Fitting a minibinder to a lipoate-protein ligase

How can a small helical protein cover a surface that mixes oily side chains, exposed backbone and charges of both signs? Any polar group it buries gives up water and needs a new partner, and a charge that suits one neighbour may repel the next. That is the problem at this site on a lipoate-protein ligase from Halobacteriales, where a 91-residue minibinder lays its third and fourth helices across the target's strands, a loop and an adjoining helix.

All structures and binding effects here are computed, and none has been measured.

The target, which may be one domain of the enzyme: MSPRASRKIPDGKLVRVDLDVSDRIDRATITGDFFVEPPSARAAFETAIEGHPRTVDRDRLLDALAAVEATPIGFSIDDLADVTREALDG

The starting binder: QKLLTEKDMEKAMKKLEKVADKNKDSKFSEAFDEALKELGFDDLSDFQIDIMRSYAELYLENGGKASPSMKANFKQNLRDANAEVILEALQ

Predicted structure:
Amino acid sequence: MSPRASRKIPDGKLVRVDLDVSDRIDRATITGDFFVEPPSARAAFETAIEGHPRTVDRDRLLDALAAVEATPIGFSIDDLADVTREALDG
Amino acid sequence: QKLLTEKDMEKAMKKLEKVADKNKDSKFSEAFDEALKELGFDDLSDFQIDIMRSYAELYLENGGKASPSMKANFKQNLRDANAEVILEALQ
């Protein structure tokens, strides 16, 4: 199952999250027209989302995303958590 | 639908930076549309256009500078857009 959600951030950028989901989030792919410093942090955010149960709540996702040392530009980790939950909720 | 090669991405960055340098004030929006036309990229998706615009906007916000990080992000965003074109074609 490949849920997807996207959000155009007010005064920001487009953030799209694609998931491969079983009983857990097997893979997460984050796309959009945003920027992140360092560029490797995009993969780190994806890894932070992966492995959680499909029932993971927003605050748990946010905690995992907050552990990534990065400077997002055009979005926030709150936005990522929201979009990921939106994808899971279908 | 347009697949942008790595060479296309390099050309786009150079053109967008040049146009931004030349139009730092009130005329950027019009110059941006002309830059895309001059690059000869036809049939760009809205997503591809947004990626191009966002690069130029960040370049201007940084005072006419593009870091290696900005360039890496731009290229990755366009590679993601290419992947979307391919997936859509398989359906």
């Amino acid at each position: 199952m490949s849920p997807r959600a996207s959000r155009k951030i007010p005064d920001g950028k487009l953030v799209r999250v694609d998931l491969d989901v079983s009983d857990r989030i097997d893979r997460a792919t984050i796309t959009g027209d945003f920027f992140v410093e360092p560029p490797s942090a995009r993969a780190a955010f994806e890894t932070a989302i992966e492995g959680h149960p499909r029932t993971v709540d927003r605050d748990r996702l946010l905690d995992a995303l907050a552990a990534v040392e990065a400077t997002p530009i055009g979005f926030s980790i709150d936005d990522l958590a929201d979009v990921t939950r939106e994808a899971l909720d279908g | 639908q347009k697949l942008l090669t790595e060479k296309d991405m390099e050309k786009a960055m150079k053109k967008l930076e040049k146009v931004a340098d030349k139009n730092k004030d009130s005329k950027f929006s019009e110059a941006f549309d002309e830059a895309l036309k001059e690059l000869g990229f036809d049939d760009l998706s809205d997503f591809q256009i947004d990626i191009m615009r966002s690069y130029a906007e960040l370049y201007l916000e940084n005072g006419g500078k593009a870091s290696p990080s900005m360039k890496a992000n731009f290229k990755q965003n366009l590679r993601d857009a290419n992947a979307e074109v391919i997936l859509e074609a398989l359906q």

Each trial makes one or more replacements in the parent, meaning the best binder design so far.

1. What comes of changing leucine 87 to arginine, in the binder's fourth helix? The replacement is predicted to be beneficial. Leu87 has no consistent contact with the target, while Arg87 sits near the target's Arg4. Neighbouring positive charges would ordinarily repel, so the contacts do not explain the gain. Arg87 is carried forward in the new parent.

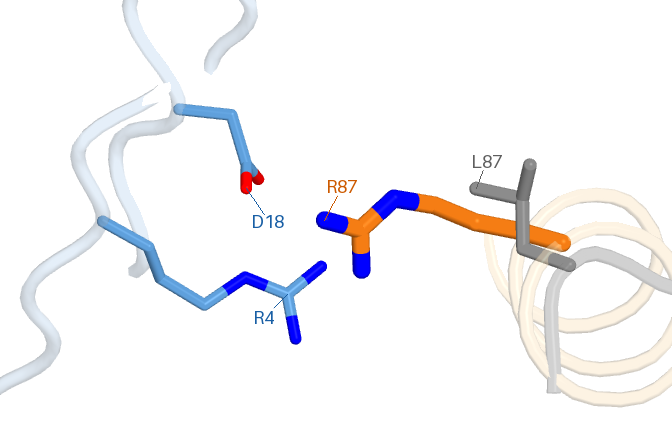
Leucine 87 to arginine, with the old side chain in gray, the new one in orange, and the target's Arg4 and Asp18 in blue. Only one of the repeated predictions is pictured each time, with dashes for its possible hydrogen bonds; some don't hold up in repeat predictions, and the text doesn't count them.

2. How does tyrosine 55 to leucine fare in the third helix? It is predicted to be strongly deleterious. Tyr55 rests against the target's Phe35, which leucine only grazes. The binder's Ser54 and Met70 pick up contacts with that ring, and Ser54 gains a hydrogen bond to the target's backbone at Asp33, but these apparently cannot substitute for the reach and broad face of tyrosine.

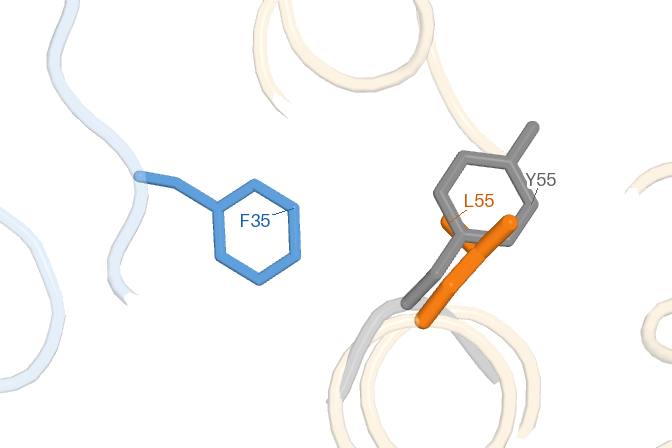
Tyrosine 55 to leucine, beside the target's Phe35.

3. What does asparagine 77 to glutamate do in the fourth helix? The predicted effect is highly deleterious. Asn77 hydrogen-bonds to the target's Arg42 and to its backbone at Gly32 and Phe34. With Glu77 the binder sits differently: the new side chain touches the target's Thr29 and forms a salt bridge with Arg42, but also approaches its negative Glu46. Glutamate cannot donate hydrogen bonds as an amide does, which probably makes it a poor partner for that stretch of backbone.

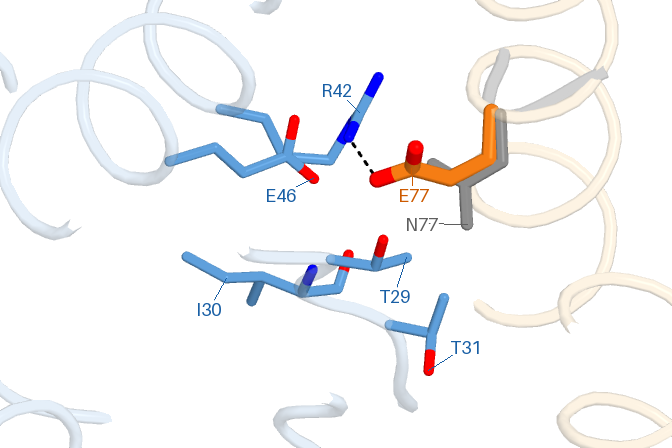
Asparagine 77 to glutamate, with the old binder laid onto the new pose near the target's Thr29, Arg42 and Glu46.

4. What follows from serine 54 to glutamine, in the third helix? This is predicted to be severely deleterious. Ser54 nestles against the target's Lys13 and Asp33 and hydrogen-bonds to both. With glutamine, the binder has no reliable modelled placement. Both side chains are polar, so the extra length may be more than this spot can hold.

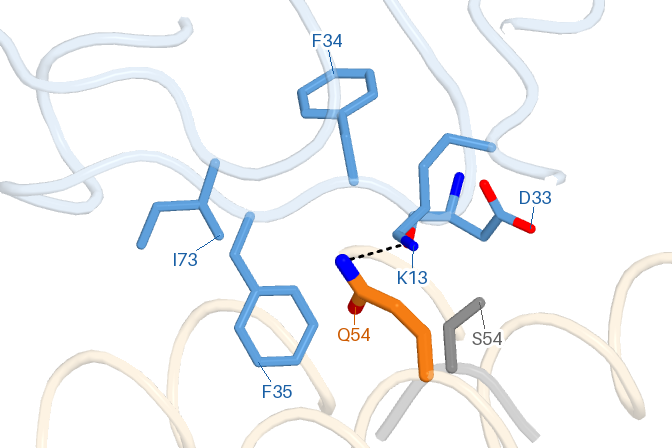
Serine 54 to glutamine, with the target's Lys13, Asp33 and Phe35.

5. How about asparagine 73 to leucine, in the fourth helix? A strongly deleterious effect is predicted. Asn73 touches the target's Phe35 and hydrogen-bonds to its Arg42 and the backbone of its Val36. The leucine variant cannot be positioned with confidence. Leucine is similar in size but its side chain makes no hydrogen bonds, which suggests that filling the space is not enough.

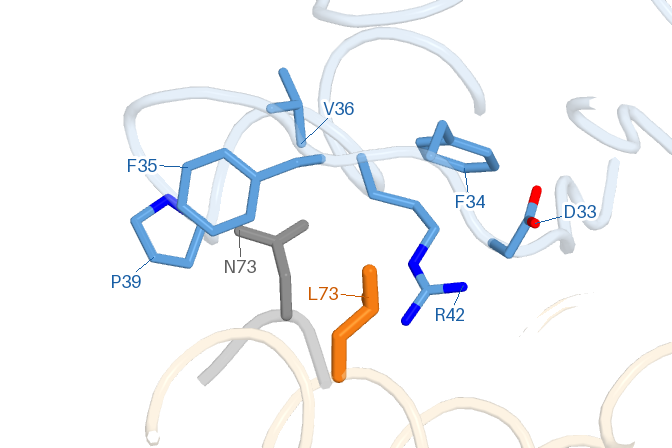
Asparagine 73 to leucine, with the target's Phe35, Val36 and Arg42.

6. What happens on changing serine 54 to aspartate? The replacement is predicted to be highly deleterious. In place of serine's hydrogen bonds, Asp54 forms a salt bridge with the target's Lys13 while sitting close to its negative Asp33. The binder's Glu57 also loses its own bridge to Lys13. A small neutral hydroxyl seems better suited to a position that faces opposite charges at once.

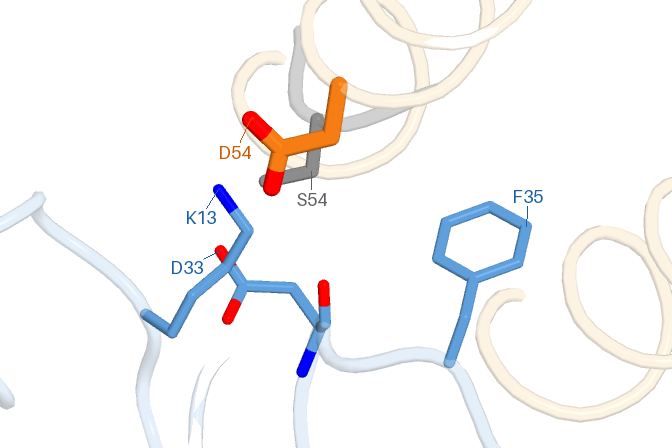
Serine 54 to aspartate, near the target's Lys13 and Asp33.

7. Where does asparagine 73 to glutamine lead? It is predicted to be beneficial, and Gln73 joins the parent. The longer amide keeps the contact with the target's Phe35 and the hydrogen bond to its Val36 backbone. It gives up the bond to the target's Arg42 and reaches Pro39, which the binder's Ala72 stops touching. Unlike leucine, glutamine may add useful nonpolar contact while still satisfying the backbone.

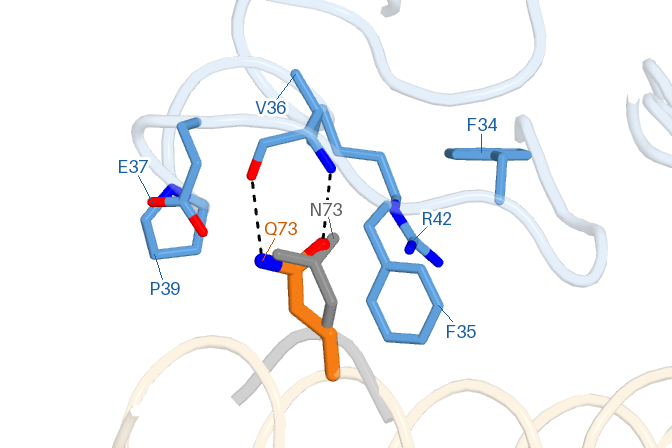
Asparagine 73 to glutamine, among the target's Phe35, Val36, Pro39 and Arg42.

8. What is the effect of glutamate 84 to tryptophan, in the fourth helix? The prediction is strongly deleterious. In the parent, Glu84 forms salt bridges with the target's Arg4 and Arg16, whereas tryptophan simply lies against Arg4, a contact the binder's Arg87 loses. New interactions appear elsewhere, including a bridge from Arg87 to the target's Asp18, but they seem not to repay the loss of an acid beside these arginines.

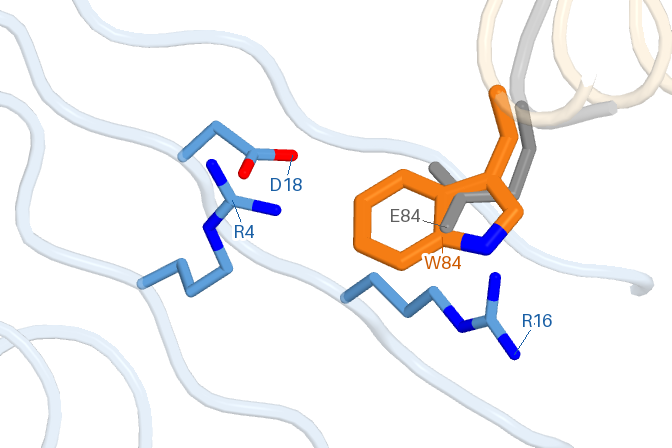
Glutamate 84 to tryptophan, with the target's Arg4, Arg16 and Asp18.

9. How does the fourth helix take serine 69 to threonine? This replacement is predicted to be deleterious. Either residue hydrogen-bonds to the target's Glu37 and touches its Pro39, so the local contacts offer no explanation. Farther away, the binder's Asn77 loses its bond to the target's Gly32 backbone, perhaps a sign that the added methyl group nudges the helix.

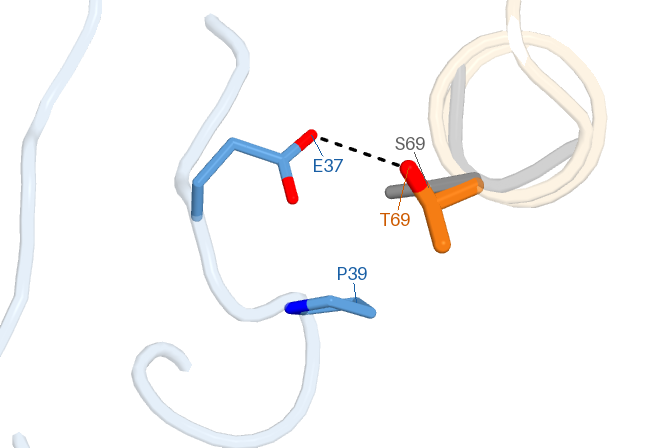
Serine 69 to threonine, beside the target's Glu37 and Pro39.

10. What if serine 54 to tryptophan comes with asparagine 77 to serine? Together they are predicted to be severely deleterious. The parent uses these positions to hydrogen-bond to the target's Lys13, Asp33, Arg42 and backbone, and the variant finds no convincing bound arrangement. Tryptophan may be too bulky and serine too short, but their effects cannot be separated.

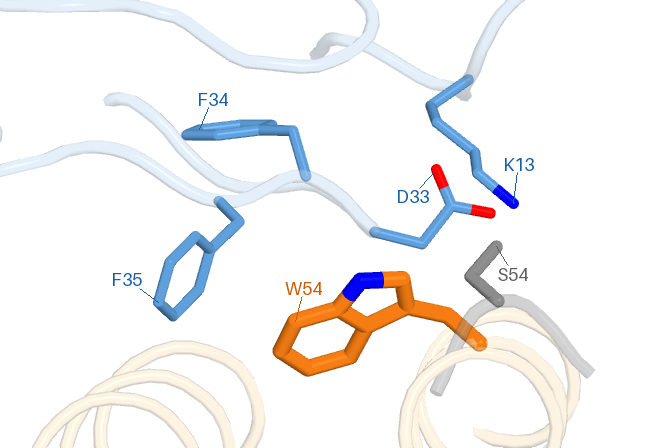
Serine 54 to tryptophan, with the target's Lys13, Asp33, Phe34 and Phe35.

11. What does phenylalanine 47 to histidine bring to the third helix? The predicted effect is deleterious. Both rings lie against the target's Leu14 and Gly32, although the binder's Asn77 again loses its bond to the Gly32 backbone. Histidine may give up some hydrophobic contact without gaining a polar partner, but the contacts leave the cause uncertain.

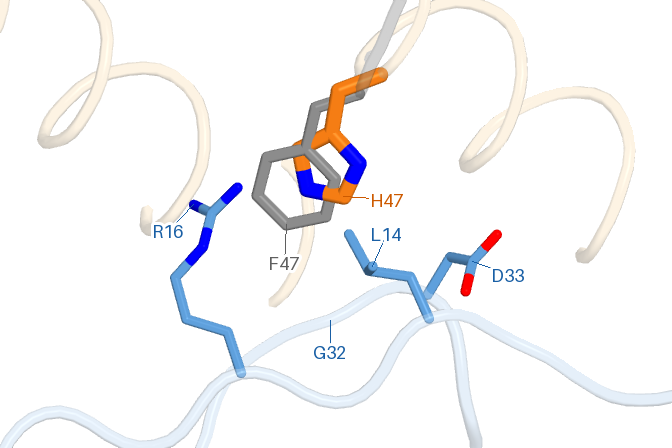
Phenylalanine 47 to histidine, near the target's Leu14, Arg16 and Gly32.

12. How do glutamine 73 to arginine and aspartate 80 to methionine fare together in the fourth helix? The pair is predicted to be highly deleterious. In the parent, Gln73 bonds to the target's Val36 backbone, while Asp80 touches its Thr31 and forms a salt bridge with its Arg42. The variant's placement is too uncertain to yield contacts. Removing an acid while adding a positive charge near Arg42 is a plausible cause, though neither replacement is tested alone.

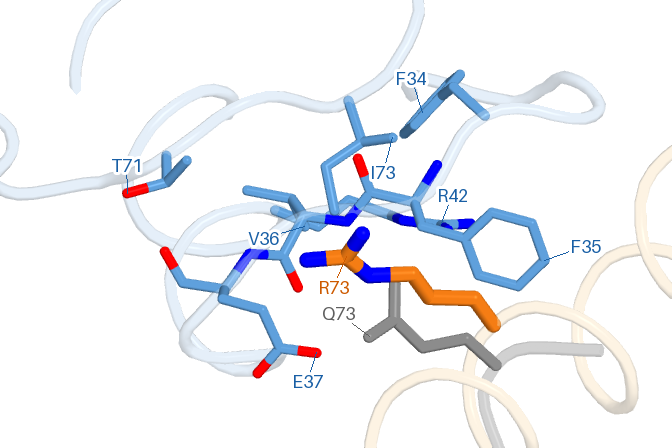
Glutamine 73 to arginine, with the variant laid onto the earlier design's pose by the target's Phe35, Val36, Glu37 and Arg42.

13. What results from phenylalanine 47 to glutamine plus glutamine 73 to tyrosine? A strongly deleterious outcome is predicted. The parent's residues meet the target at Leu14 and Gly32 and around Phe35, Val36 and Pro39, but no dependable complex emerges for the variant. A rigid tyrosine might fail to reproduce the amide's backbone bond, and the replacement at binder position 47 could also contribute.

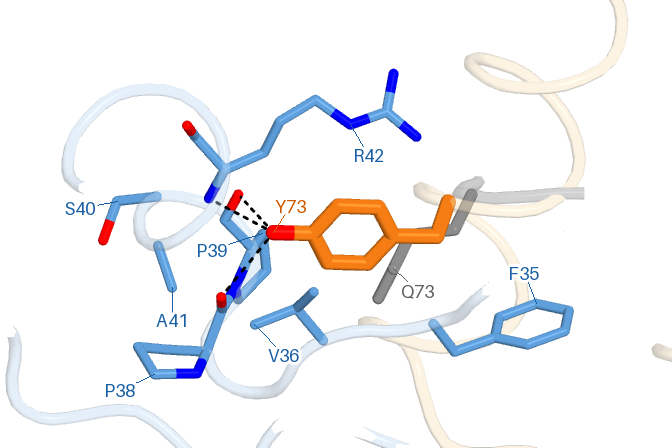
Glutamine 73 to tyrosine, with the target's Phe35, Val36, Pro39 and Arg42.

14. What about phenylalanine 47 to glutamate with isoleucine 51 to threonine, both in the third helix? The combination is predicted to be beneficial, and both enter the parent. Glu47 no longer touches the target's Gly32, but stays against Leu14 and adds a salt bridge with Arg16. Thr51 meets the target's Asp33 as isoleucine does, giving that acid a more polar neighbour. Either or both may account for the gain, which comes even though the binder's Gln73 leaves the target's Pro39 and Asn77 loses its Gly32 bond. That bond alone is therefore unlikely to explain trials 9 and 11.

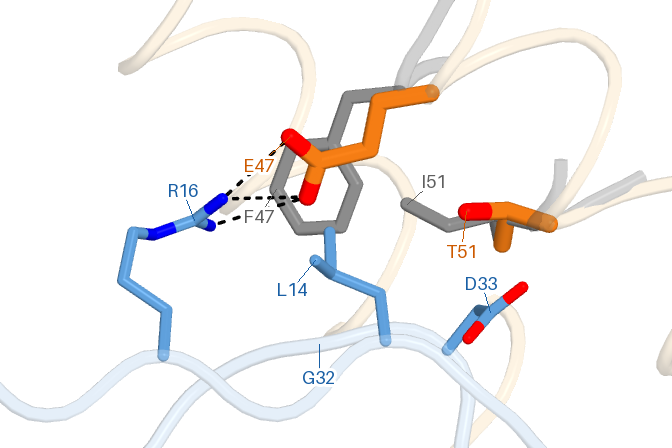
Phenylalanine 47 to glutamate and isoleucine 51 to threonine, with the target's Leu14, Arg16, Gly32 and Asp33.

15. How does the third helix respond to threonine 51 to histidine with leucine 58 to phenylalanine? These replacements are predicted to be strongly deleterious. His51 still touches the target's Asp33, and Phe58 keeps leucine's contact with Phe35 while reaching the target's Ile73. The binder's Asp50 even gains a salt bridge with the target's Lys8. However, the binder's Tyr55 comes away from Phe35. That echoes trial 2 and may be the real cost, though it cannot be assigned to either replacement.

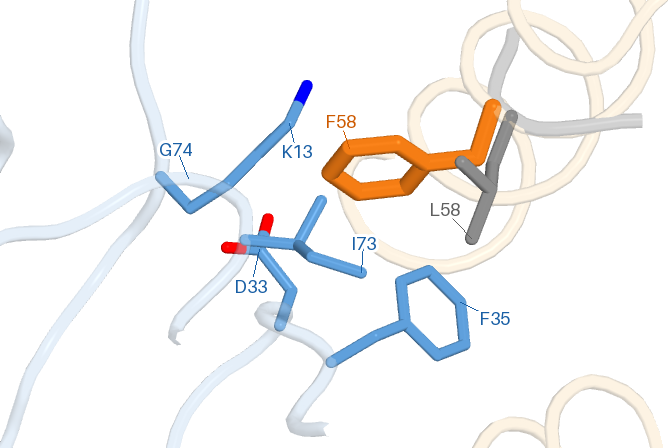
Leucine 58 to phenylalanine, near the target's Phe35 and Ile73.

16. What happens with glutamate 47 to lysine and serine 69 to glycine? The predicted result is severely deleterious. The binder shifts, and although Lys47 still touches the target's Leu14, it sets a positive charge beside Arg16 in place of the salt bridge. Gly69 has no hydroxyl for the target's Glu37 and scarcely reaches its Pro39. Repulsion, the lost hydrogen bond and glycine's tendency to loosen helices could all play a part.

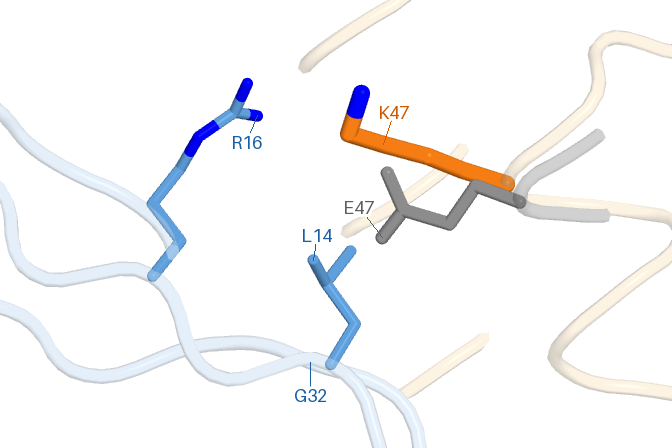
Glutamate 47 to lysine, with the target's Leu14, Arg16 and Gly32.

The best design overall comes from trial 14 and is predicted to be a large improvement on the start. It carries phenylalanine 47 to glutamate, isoleucine 51 to threonine, asparagine 73 to glutamine and leucine 87 to arginine.

Its sequence: QKLLTEKDMEKAMKKLEKVADKNKDSKFSEAFDEALKELGFDDLSDEQIDTMRSYAELYLENGGKASPSMKAQFKQNLRDANAEVIREALQ

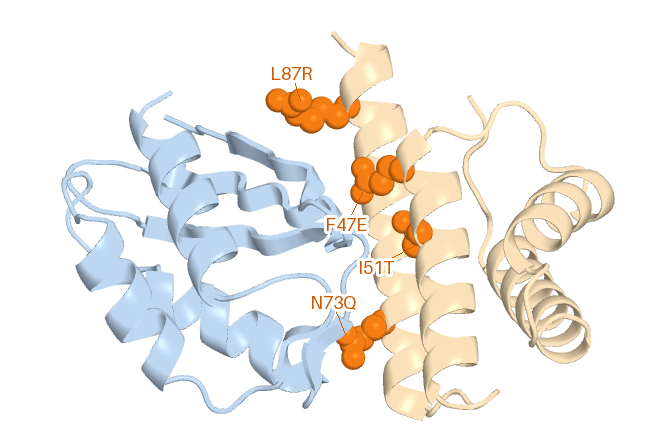
The whole final complex, with the target in pale blue, the binder in pale orange and the side chains that differ from the start as orange spheres.

What does this target want from a binder? The predictions favor a hydrophobic cover for the target's Phe35, supplied by the binder's Tyr55, Leu58 and Met70, with the tyrosine ring kept in contact. Beside it, they favor neutral amides that meet exposed target backbone: Gln73 at Val36 and Asn77 at Phe34. Small hydroxyls suit binder position 54, facing the target's Lys13 and Asp33, and position 69, facing its Glu37.

Around this core, the favored design answers the target's positive charges with acids, pairing binder Glu47 with Arg16, Glu57 with Lys13, Asp80 with Arg42, and Glu84 with Arg4 and Arg16. Of these acids, only Glu84 is tested alone. Glu47 shares its credit with Thr51, and the binder's Arg87 helps for reasons the contacts do not reveal.

The predictions argue against bulk or an acid at binder position 54, against giving up the amides at 73 and 77, and against removing the acid at 84. They also discourage adding a salt bridge at the expense of the core, since several variants gain one and still fare far worse than their parent.